Q: The target is the ABM domain-containing protein from Sphaeroforma arctica JP610, or possibly one domain of it: MSSKQLITILPYYKVKNNGADDMRKVMNDGVEIVHANEPGCLFFSFIVNGNEVFVREGYASADAVKKHMVNCGALAVKFLESADLVKCEMHGPKKELDQLGETLQVFNPAYWYEEGLVHLQ

The starting nanobody, numbered sequentially along its chain, is: QVQLVESGGGSVQAGGSLRLSCAASGRTDSIELMAWFRQAPGKERENVAVITVEDDHRYYAESVKGRFTISRDNAKNTVYLQMNSLKPEDTAVYYCAAIGDDPDDSDTGVWIDYWGQGTQVTVSS

Structure prediction before any mutation:
């Protein structure tokens, strides 16, 4: 890459009572899909504190995000039967986030745009 | 390559009910999600409900939870939105959407969305 960029998606969940085993299964399925199919996904992990969970996920481009939605969009909706979506944030350069258009619109995301210079290795 | 036709909109008094239908035709075998969106005057379009085609998992916006129910008839490729306890703030054009992978793109997944023309729902106080 001639220049580096990062889009992050941060869905925040609260796990429902008796949803923990189902949530863990869906999380493992998601990581396996991403590992096998998404070279544009730079990191993808579930971060847990009790019954609160968020996904820390990063992508090299808007196209990588769109690929992720093809692979995991339905799985993400299935996950919402085990956990309540508290909010969904998308962070990144305005140029890349604008290319996403309606890609994550089923999750009503909030967009946070990078301002100024960034440091990415 | 997917056509969506909404029906069931209309006018109703607050507290009333309406049931919207959306029939999908064409190349529907790659559709993974069906959803209802709405756009009130002067506002951005927002998702109100989504259902997975394979196994009927459902998600609802907070503003409609407990009042709206999304469901599907798999044999007819039709999605429904049962809207109960309607409020004036539910007044909007309601759009059906079908979302999934483009089966014609052999090299990369393409997340494609198809939209109906919309149906007006008006809730008077």
């Amino acid at each position: 890459m001639s220049s580096k960029q990062l889009i992050t998606i941060l869905p925040y969940y609260k796990v429902k009572n008796n949803g923990a085993d189902d949530m863990r299964k869906v999380m493992n399925d998601g990581v396996e899909i991403v590992h096998a199919n998404e070279p544009g996904c730079l990191f993808f992990s579930f971060i847990v504190n009790g019954n609160e969970v968020f996904v820390r996920e990063g992508y090299a481009s808007a196209d990588a995000v769109k690929k992720h939605m093809v692979n995991c969009g339905a799985l993400a909706v299935k996950f919402l039967e085990s956990a309540d979506l508290v909010k969904c944030e998308m962070h990144g350069p305005k140029k890349e986030l604008d290319q996403l258009g309606e890609t994550l619109q089923v999750f009503n995301p909030a967009y946070w745009y990078e301002e100024g210079l960034v440091h990415l290795q | 390559q997917v056509q969506l036709v909404e029906s069931g909109g209309g006018s109703v008094q607050a507290g009333g009910s309406l049931r919207l239908s959306c029939a999908a035709s064409g190349r529907t075998d790659s559709i993974e999600l069906m959803a209802w969106f709405r756009q009130a005057p002067g506002k951005e379009r927002e998702n109100v409900a989504v259902i997975t085609v394979e196994d009927d998992h459902r998600y609802y916006a907070e503003s409609v939870k407990g009042r709206f129910t999304i469901s599907r008839d798999n044999a007819k490729n039709t999605v429904y939105l049962q809207m109960n306890s309607l409020k004036p703030e539910d007044t909007a054009v309601y759009y059906c959407a079908a979302i999934g992978d483009d089966p014609d793109d052999s090299d990369t997944g393409v997340w494609i969305d198809y939209w109906g023309q919309g149906t007006q729902v008006t809730v008077s106080s």

A: All structures and binding outcomes here are computed predictions, and none has been measured.

Q: The first trial is p.Tyr59Asp + p.Gly109Asp. The binder's Tyr59, in CDR2, rests against target Leu80 and Leu85, while Gly109, in CDR3, grazes target Lys67 and Val70. What happens?

A: Predicted binding is much weaker, and the starting design remains the parent sequence. No reliable pose emerges. A charge beside leucines is probably unfavorable, though either swap could be responsible.

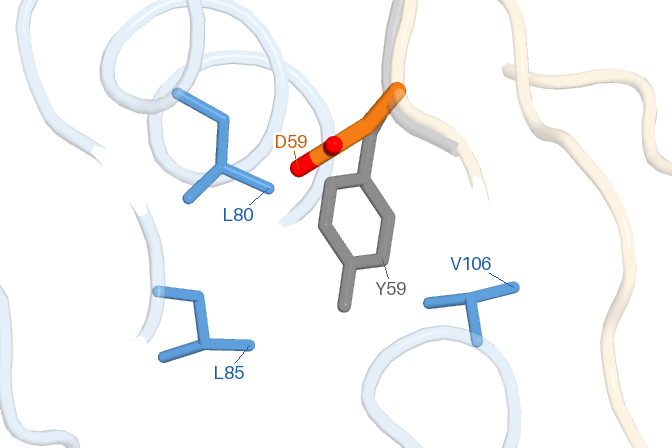
The p.Tyr59Asp variant on the earlier pose near target Leu80, Leu85 and Val106, with the old side chain gray, the new one orange and target residues blue. The close-ups each come from a single predicted structure, whose polar contacts are dashed; the description keeps to bonds found in a majority of the models.

Q: What about p.Leu33Gly + p.Asp101Leu? In CDR1, Leu33 lies against target Ala74 and Val77; in CDR3, Asp101 meets target Val70.

A: This is expected to be a far weaker binder, so both swaps are dropped. Again the model cannot place it with confidence. Glycine may leave a hydrophobic gap, but its effect cannot be separated from that of Leu101.

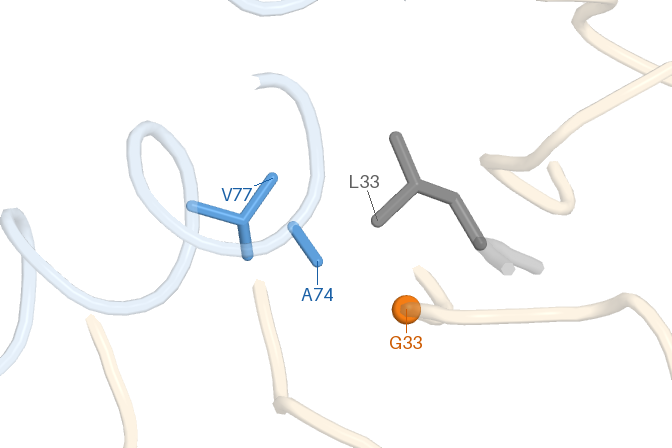
The p.Leu33Gly swap beside target Ala74 and Val77.

Q: In CDR3, Trp111 contacts target Met69, Val70 and Thr103, and hydrogen-bonds to the Thr103 backbone. How does p.Trp111Asp fare?

A: It is predicted to improve binding greatly and becomes the parent sequence. Asp111 only brushes target Lys66, but the pose shifts: binder Leu33, Val50 and Ile99 gain contact with target Gly73, Val106 and Met69, respectively. The bulky ring may have been preventing a better overall fit.

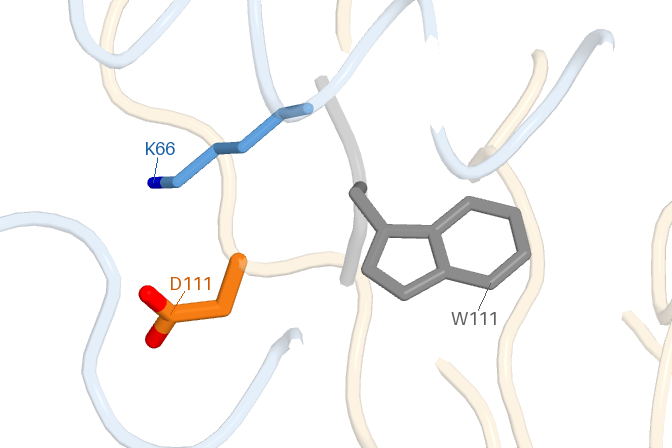
The p.Trp111Asp swap near target Lys66, with the old binder laid onto the new pose.

Q: Next is p.Asp56Gly + p.Arg58Thr, in CDR2. Asp56 has no lasting target contact, and the backbone of Arg58 hydrogen-bonds to target Glu81.

A: The pair is expected to enhance affinity and joins the parent sequence. Gly56 stays clear of the target, and Thr58 just skims its Val77 and Glu81. Farther away, binder Phe37, Arg45 and Asp113 pick up target Thr103, Glu102 and Gly101, respectively. The local contacts do not explain the gain.

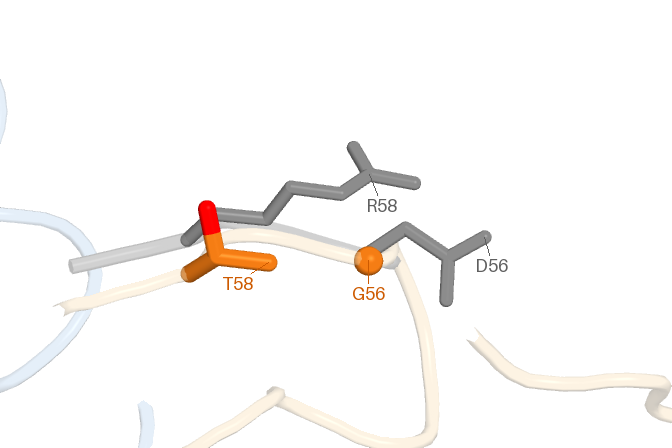
The p.Arg58Thr and p.Asp56Gly swaps, with no target residue close enough to draw.

Q: Ile99, in CDR3, now sits against target Thr103. What does p.Ile99Trp do?

A: Predicted binding is essentially unchanged, and the parent sequence stays. Trp99 reaches target Met69 and Val106 and hydrogen-bonds to the Thr103 backbone. However, binder Phe37 and Arg45 lose their contacts with target Thr103 and Glu102, so gains and losses may cancel.

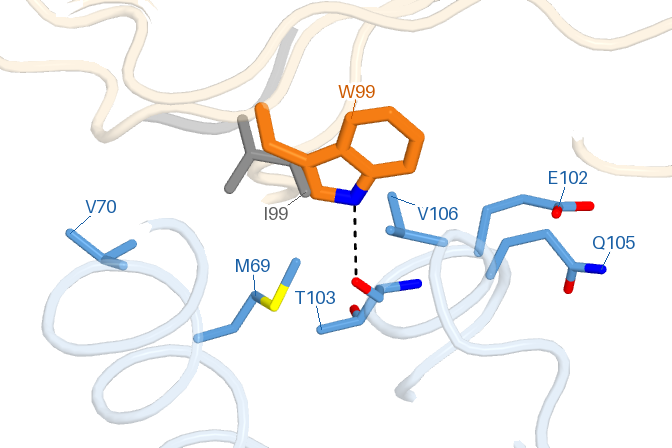
The p.Ile99Trp swap among target Met69, Val70, Glu102, Thr103, Gln105 and Val106.

Q: And p.Val50Asp + p.Asp101Ser? Val50, in CDR2, touches target Val77 and Val106, and Asp101 still meets target Val70.

A: Together they are predicted to impair binding severely and are discarded. No dependable pose is found. Burying a carboxylate between valines is a plausible cause, although the loss of Asp101 may also matter.

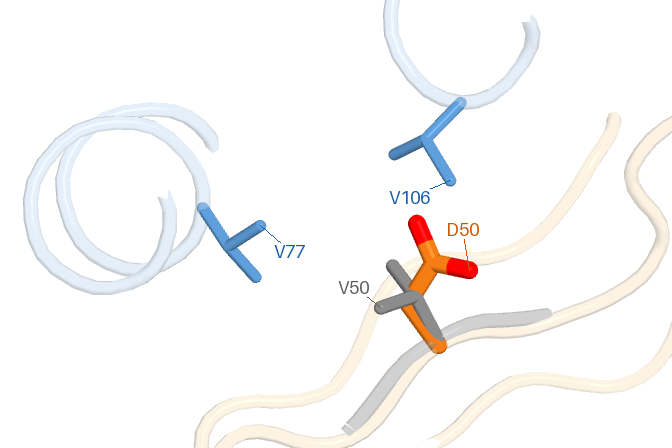
The p.Val50Asp variant on the earlier pose, near target Val77 and Val106.

Q: The backbone of binder Gly109 now hydrogen-bonds to target Asp63. What follows from p.Gly109Pro?

A: The variant is expected to be a weaker binder and is not kept. Pro109 makes only glancing contact with target Asp63 and Lys66, and the hydrogen bond is gone. Proline lacks an amide hydrogen and restricts the backbone, either of which could disturb this loop.

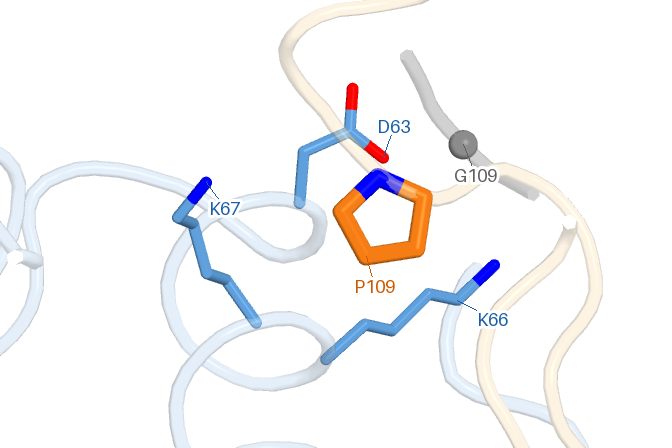
The p.Gly109Pro swap near target Asp63, Lys66 and Lys67, with the old binder laid onto the new pose.

Q: Consider p.Glu32Asp + p.Asp113Ser. Glu32, in CDR1, grazes target Val70 and Ala74. Asp113, in CDR3, contacts target Gly101 and Thr103, hydrogen-bonding to the Glu102 and Thr103 backbones and the Thr103 side chain.

A: Predicted binding is far weaker, so the parent sequence stands. Asp32 keeps the same faint contacts, while Ser113 hardly reaches target Glu102 and Thr103. Serine may be too short to hold this loop of contacts together, though neither swap is tested alone.

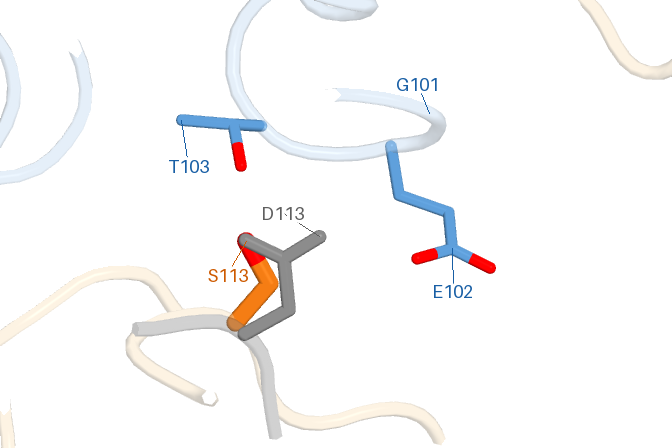
The p.Asp113Ser swap beside target Gly101, Glu102 and Thr103.

Q: What of p.Glu32Phe + p.Ile99Trp? Glu32 again has just light contact with target Val70 and Ala74, and Ile99 leans on target Thr103.

A: This is expected to be a stronger binder, and it becomes the parent sequence. Phe32 settles against target Met69 and Val70. Trp99 contacts target Met69 and Val106 and hydrogen-bonds to the Thr103 backbone. Since Trp99 alone made little difference, the gain seems to need the change at 32, perhaps because the rings cover the hydrophobic patch together.

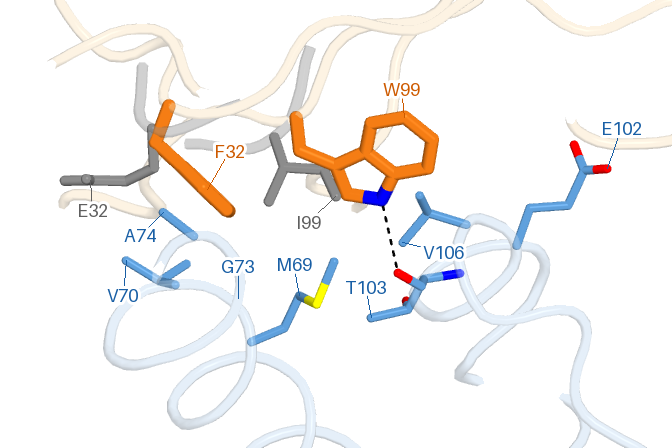
The p.Ile99Trp and p.Glu32Phe swaps with target Met69, Val70, Gly73, Ala74, Glu102, Thr103 and Val106.

Q: Then comes p.Phe32Ile + p.Thr108Asp. Phe32 covers target Met69 and Val70, and Thr108, in CDR3, touches target Asp63.

A: Expected affinity stays about level, and neither swap is adopted. Ile32 keeps Val70 but loses Met69, and Asp108 makes no persistent contact. Binder Trp99 adds a hydrogen bond to the target's Glu102 backbone. Position 32 may need hydrophobic character more than a ring.

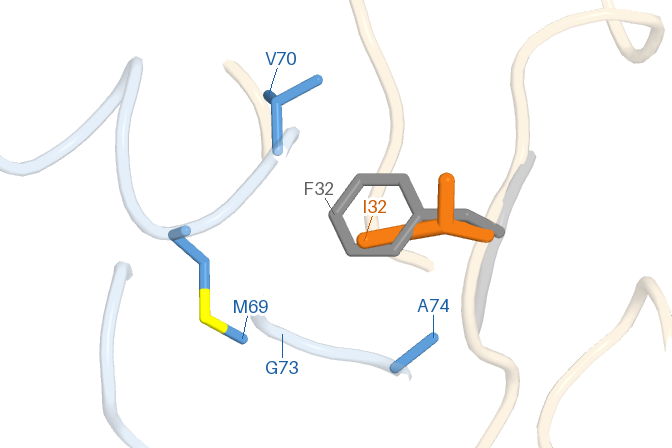
The p.Phe32Ile swap near target Met69, Val70, Gly73 and Ala74.

Q: How about p.Asp107Phe + p.Asp113Asn, both in CDR3? Asp107 brushes target Asp63, and Asp113 now lies against target Glu102, a like charge.

A: Predicted binding is about the same, leaving the parent sequence in place. Phe107 spreads over target Asp63, Lys66, Lys67 and Val70, and its backbone hydrogen-bonds to Lys66. Asn113 keeps the Glu102 contact without the repulsion. These gains may be offset as binder Gly109 loses its bond to target Asp63 and binder Ile112 leaves target Val70.

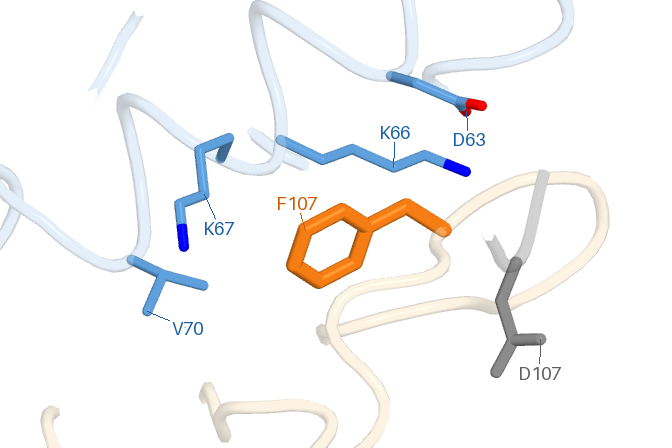
The p.Asp107Phe swap with target Asp63, Lys66, Lys67 and Val70, the old binder laid onto the new pose.

Q: Another CDR3 trial is p.Asp102Asn + p.Asp107Leu. The binder's Asp102 has no stable target contact, and Asp107 skims target Asp63.

A: The pair is predicted to leave binding much as it is and is set aside. Asn102 stays off the target. Leu107 touches target Lys66 and forms a backbone hydrogen bond to it, but binder Gly109 again loses its bond to target Asp63. The loop appears to trade one attachment for another.

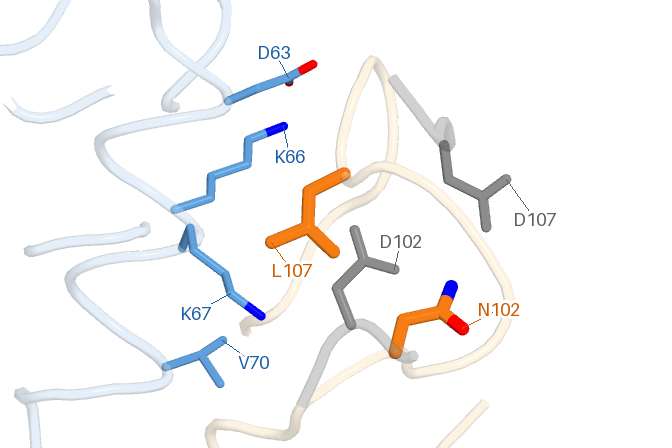
The p.Asp107Leu and p.Asp102Asn swaps with target Asp63, Lys66, Lys67 and Val70, the old binder laid onto the new pose.

Q: Ile112, in CDR3, nestles among target Lys66, Met69, Val70 and Thr103. What is the effect of p.Ile112Trp?

A: It is expected to reduce affinity sharply, so Ile112 stays. Trp112 retains Lys66 and Val70 but loses Met69 and Thr103. The ring is probably too large for the space isoleucine fills.

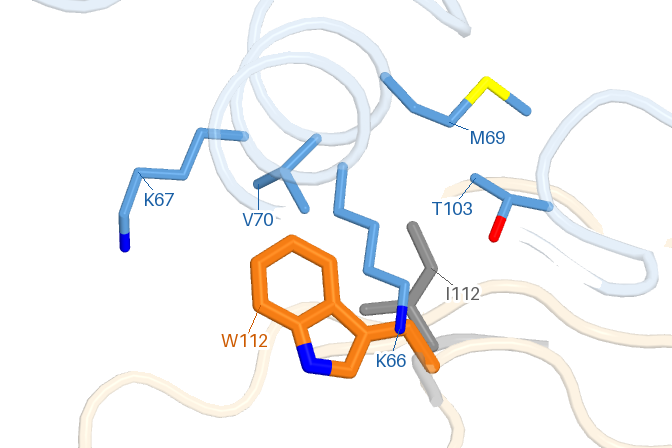
The p.Ile112Trp swap among target Lys66, Lys67, Met69, Val70 and Thr103.

Q: And p.Ile112Asp, replacing the same isoleucine against target Lys66, Met69, Val70 and Thr103?

A: Predicted binding is weaker, and the swap is rejected. Asp112 holds no consistent contact, and binder Gly109 and Val110 lose their backbone hydrogen bonds to target Asp63 and Lys66. A compact hydrophobic side chain here likely anchors the neighboring loop.

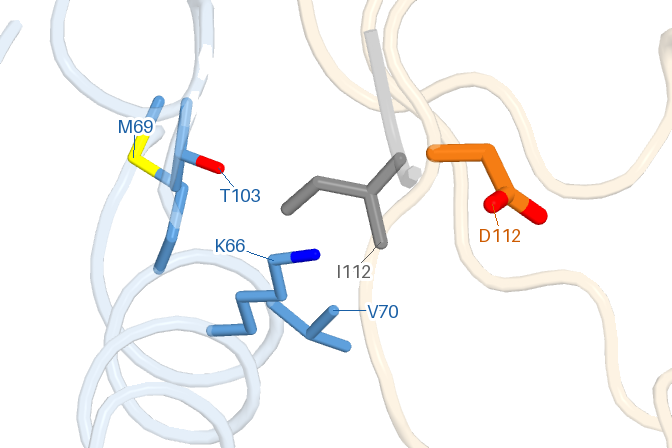
The p.Ile112Asp swap near target Lys66, Met69, Val70 and Thr103.

Q: Binder Trp99 contacts target Met69 and Val106 and hydrogen-bonds to the Thr103 backbone. What does p.Trp99Ile give?

A: The reversal is predicted to impair binding, so Trp99 is retained. Ile99 still reaches Met69 and Val106, but its side chain cannot form the hydrogen bond. Binder Asn47 also loses its bond to the target's Val106 backbone. Tryptophan thus seems to help alongside Phe32, although it was neutral alongside Glu32.

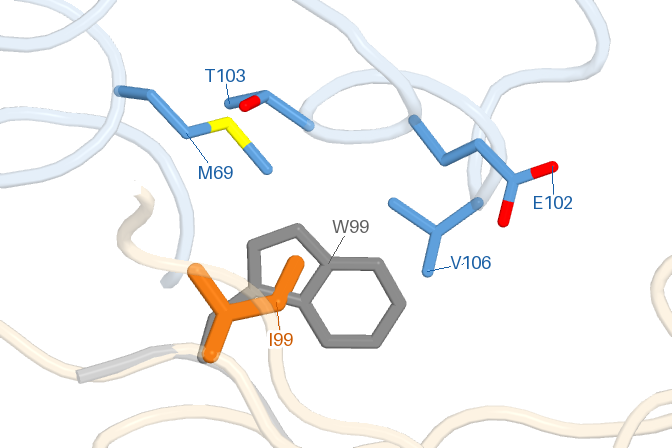
The p.Trp99Ile swap near target Met69, Glu102, Thr103 and Val106.

Q: Which design is best overall?

A: The one carrying p.Glu32Phe + p.Asp56Gly + p.Arg58Thr + p.Ile99Trp + p.Trp111Asp. It has a confidently predicted interface and is expected to be a much stronger binder than the starting design.

Its sequence is: QVQLVESGGGSVQAGGSLRLSCAASGRTDSIFLMAWFRQAPGKERENVAVITVEDGHTYYAESVKGRFTISRDNAKNTVYLQMNSLKPEDTAVYYCAAWGDDPDDSDTGVDIDYWGQGTQVTVSS

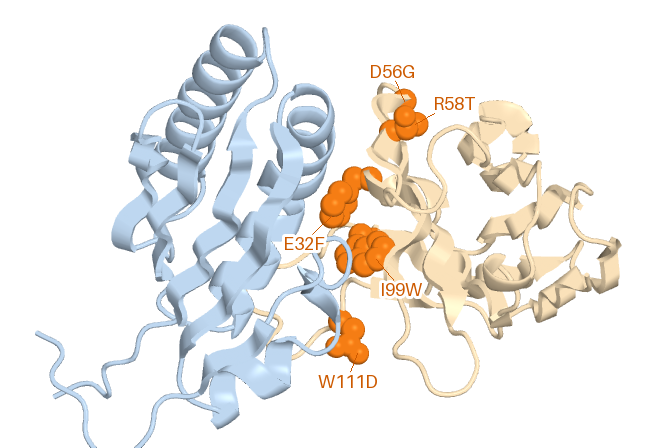
The whole final complex, with the target pale blue, the binder pale orange and side chains that differ from the start as orange spheres.

Q: What does this target want from a binder?

A: The predictions favor hydrophobic cover for target Met69, Val70, Ala74, Val77, Leu80 and Val106. On the binder, that means phenylalanine or perhaps isoleucine at 32, tryptophan at 99 alongside it, and compact isoleucine at 112. Leu33, Val50, Tyr59 and Asp101 also look worth keeping, although each was changed only in a pair.

Polar contacts surround this core. The backbones of binder Gly109, Val110 and Thr58 bond to target Asp63, Lys66 and Glu81, respectively. Binder His57 also bonds to target Glu81, and binder Arg45 forms a salt bridge with target Glu102. Position 113 appears to accept aspartate or asparagine, and position 111 does better with small aspartate than with tryptophan.

The predictions argue against tryptophan or aspartate at 112 and proline at 109, and less certainly against aspartate at 50 or 59, glycine at 33 and serine at 113. Extra hydrophobic contact at 107 brings no evident gain.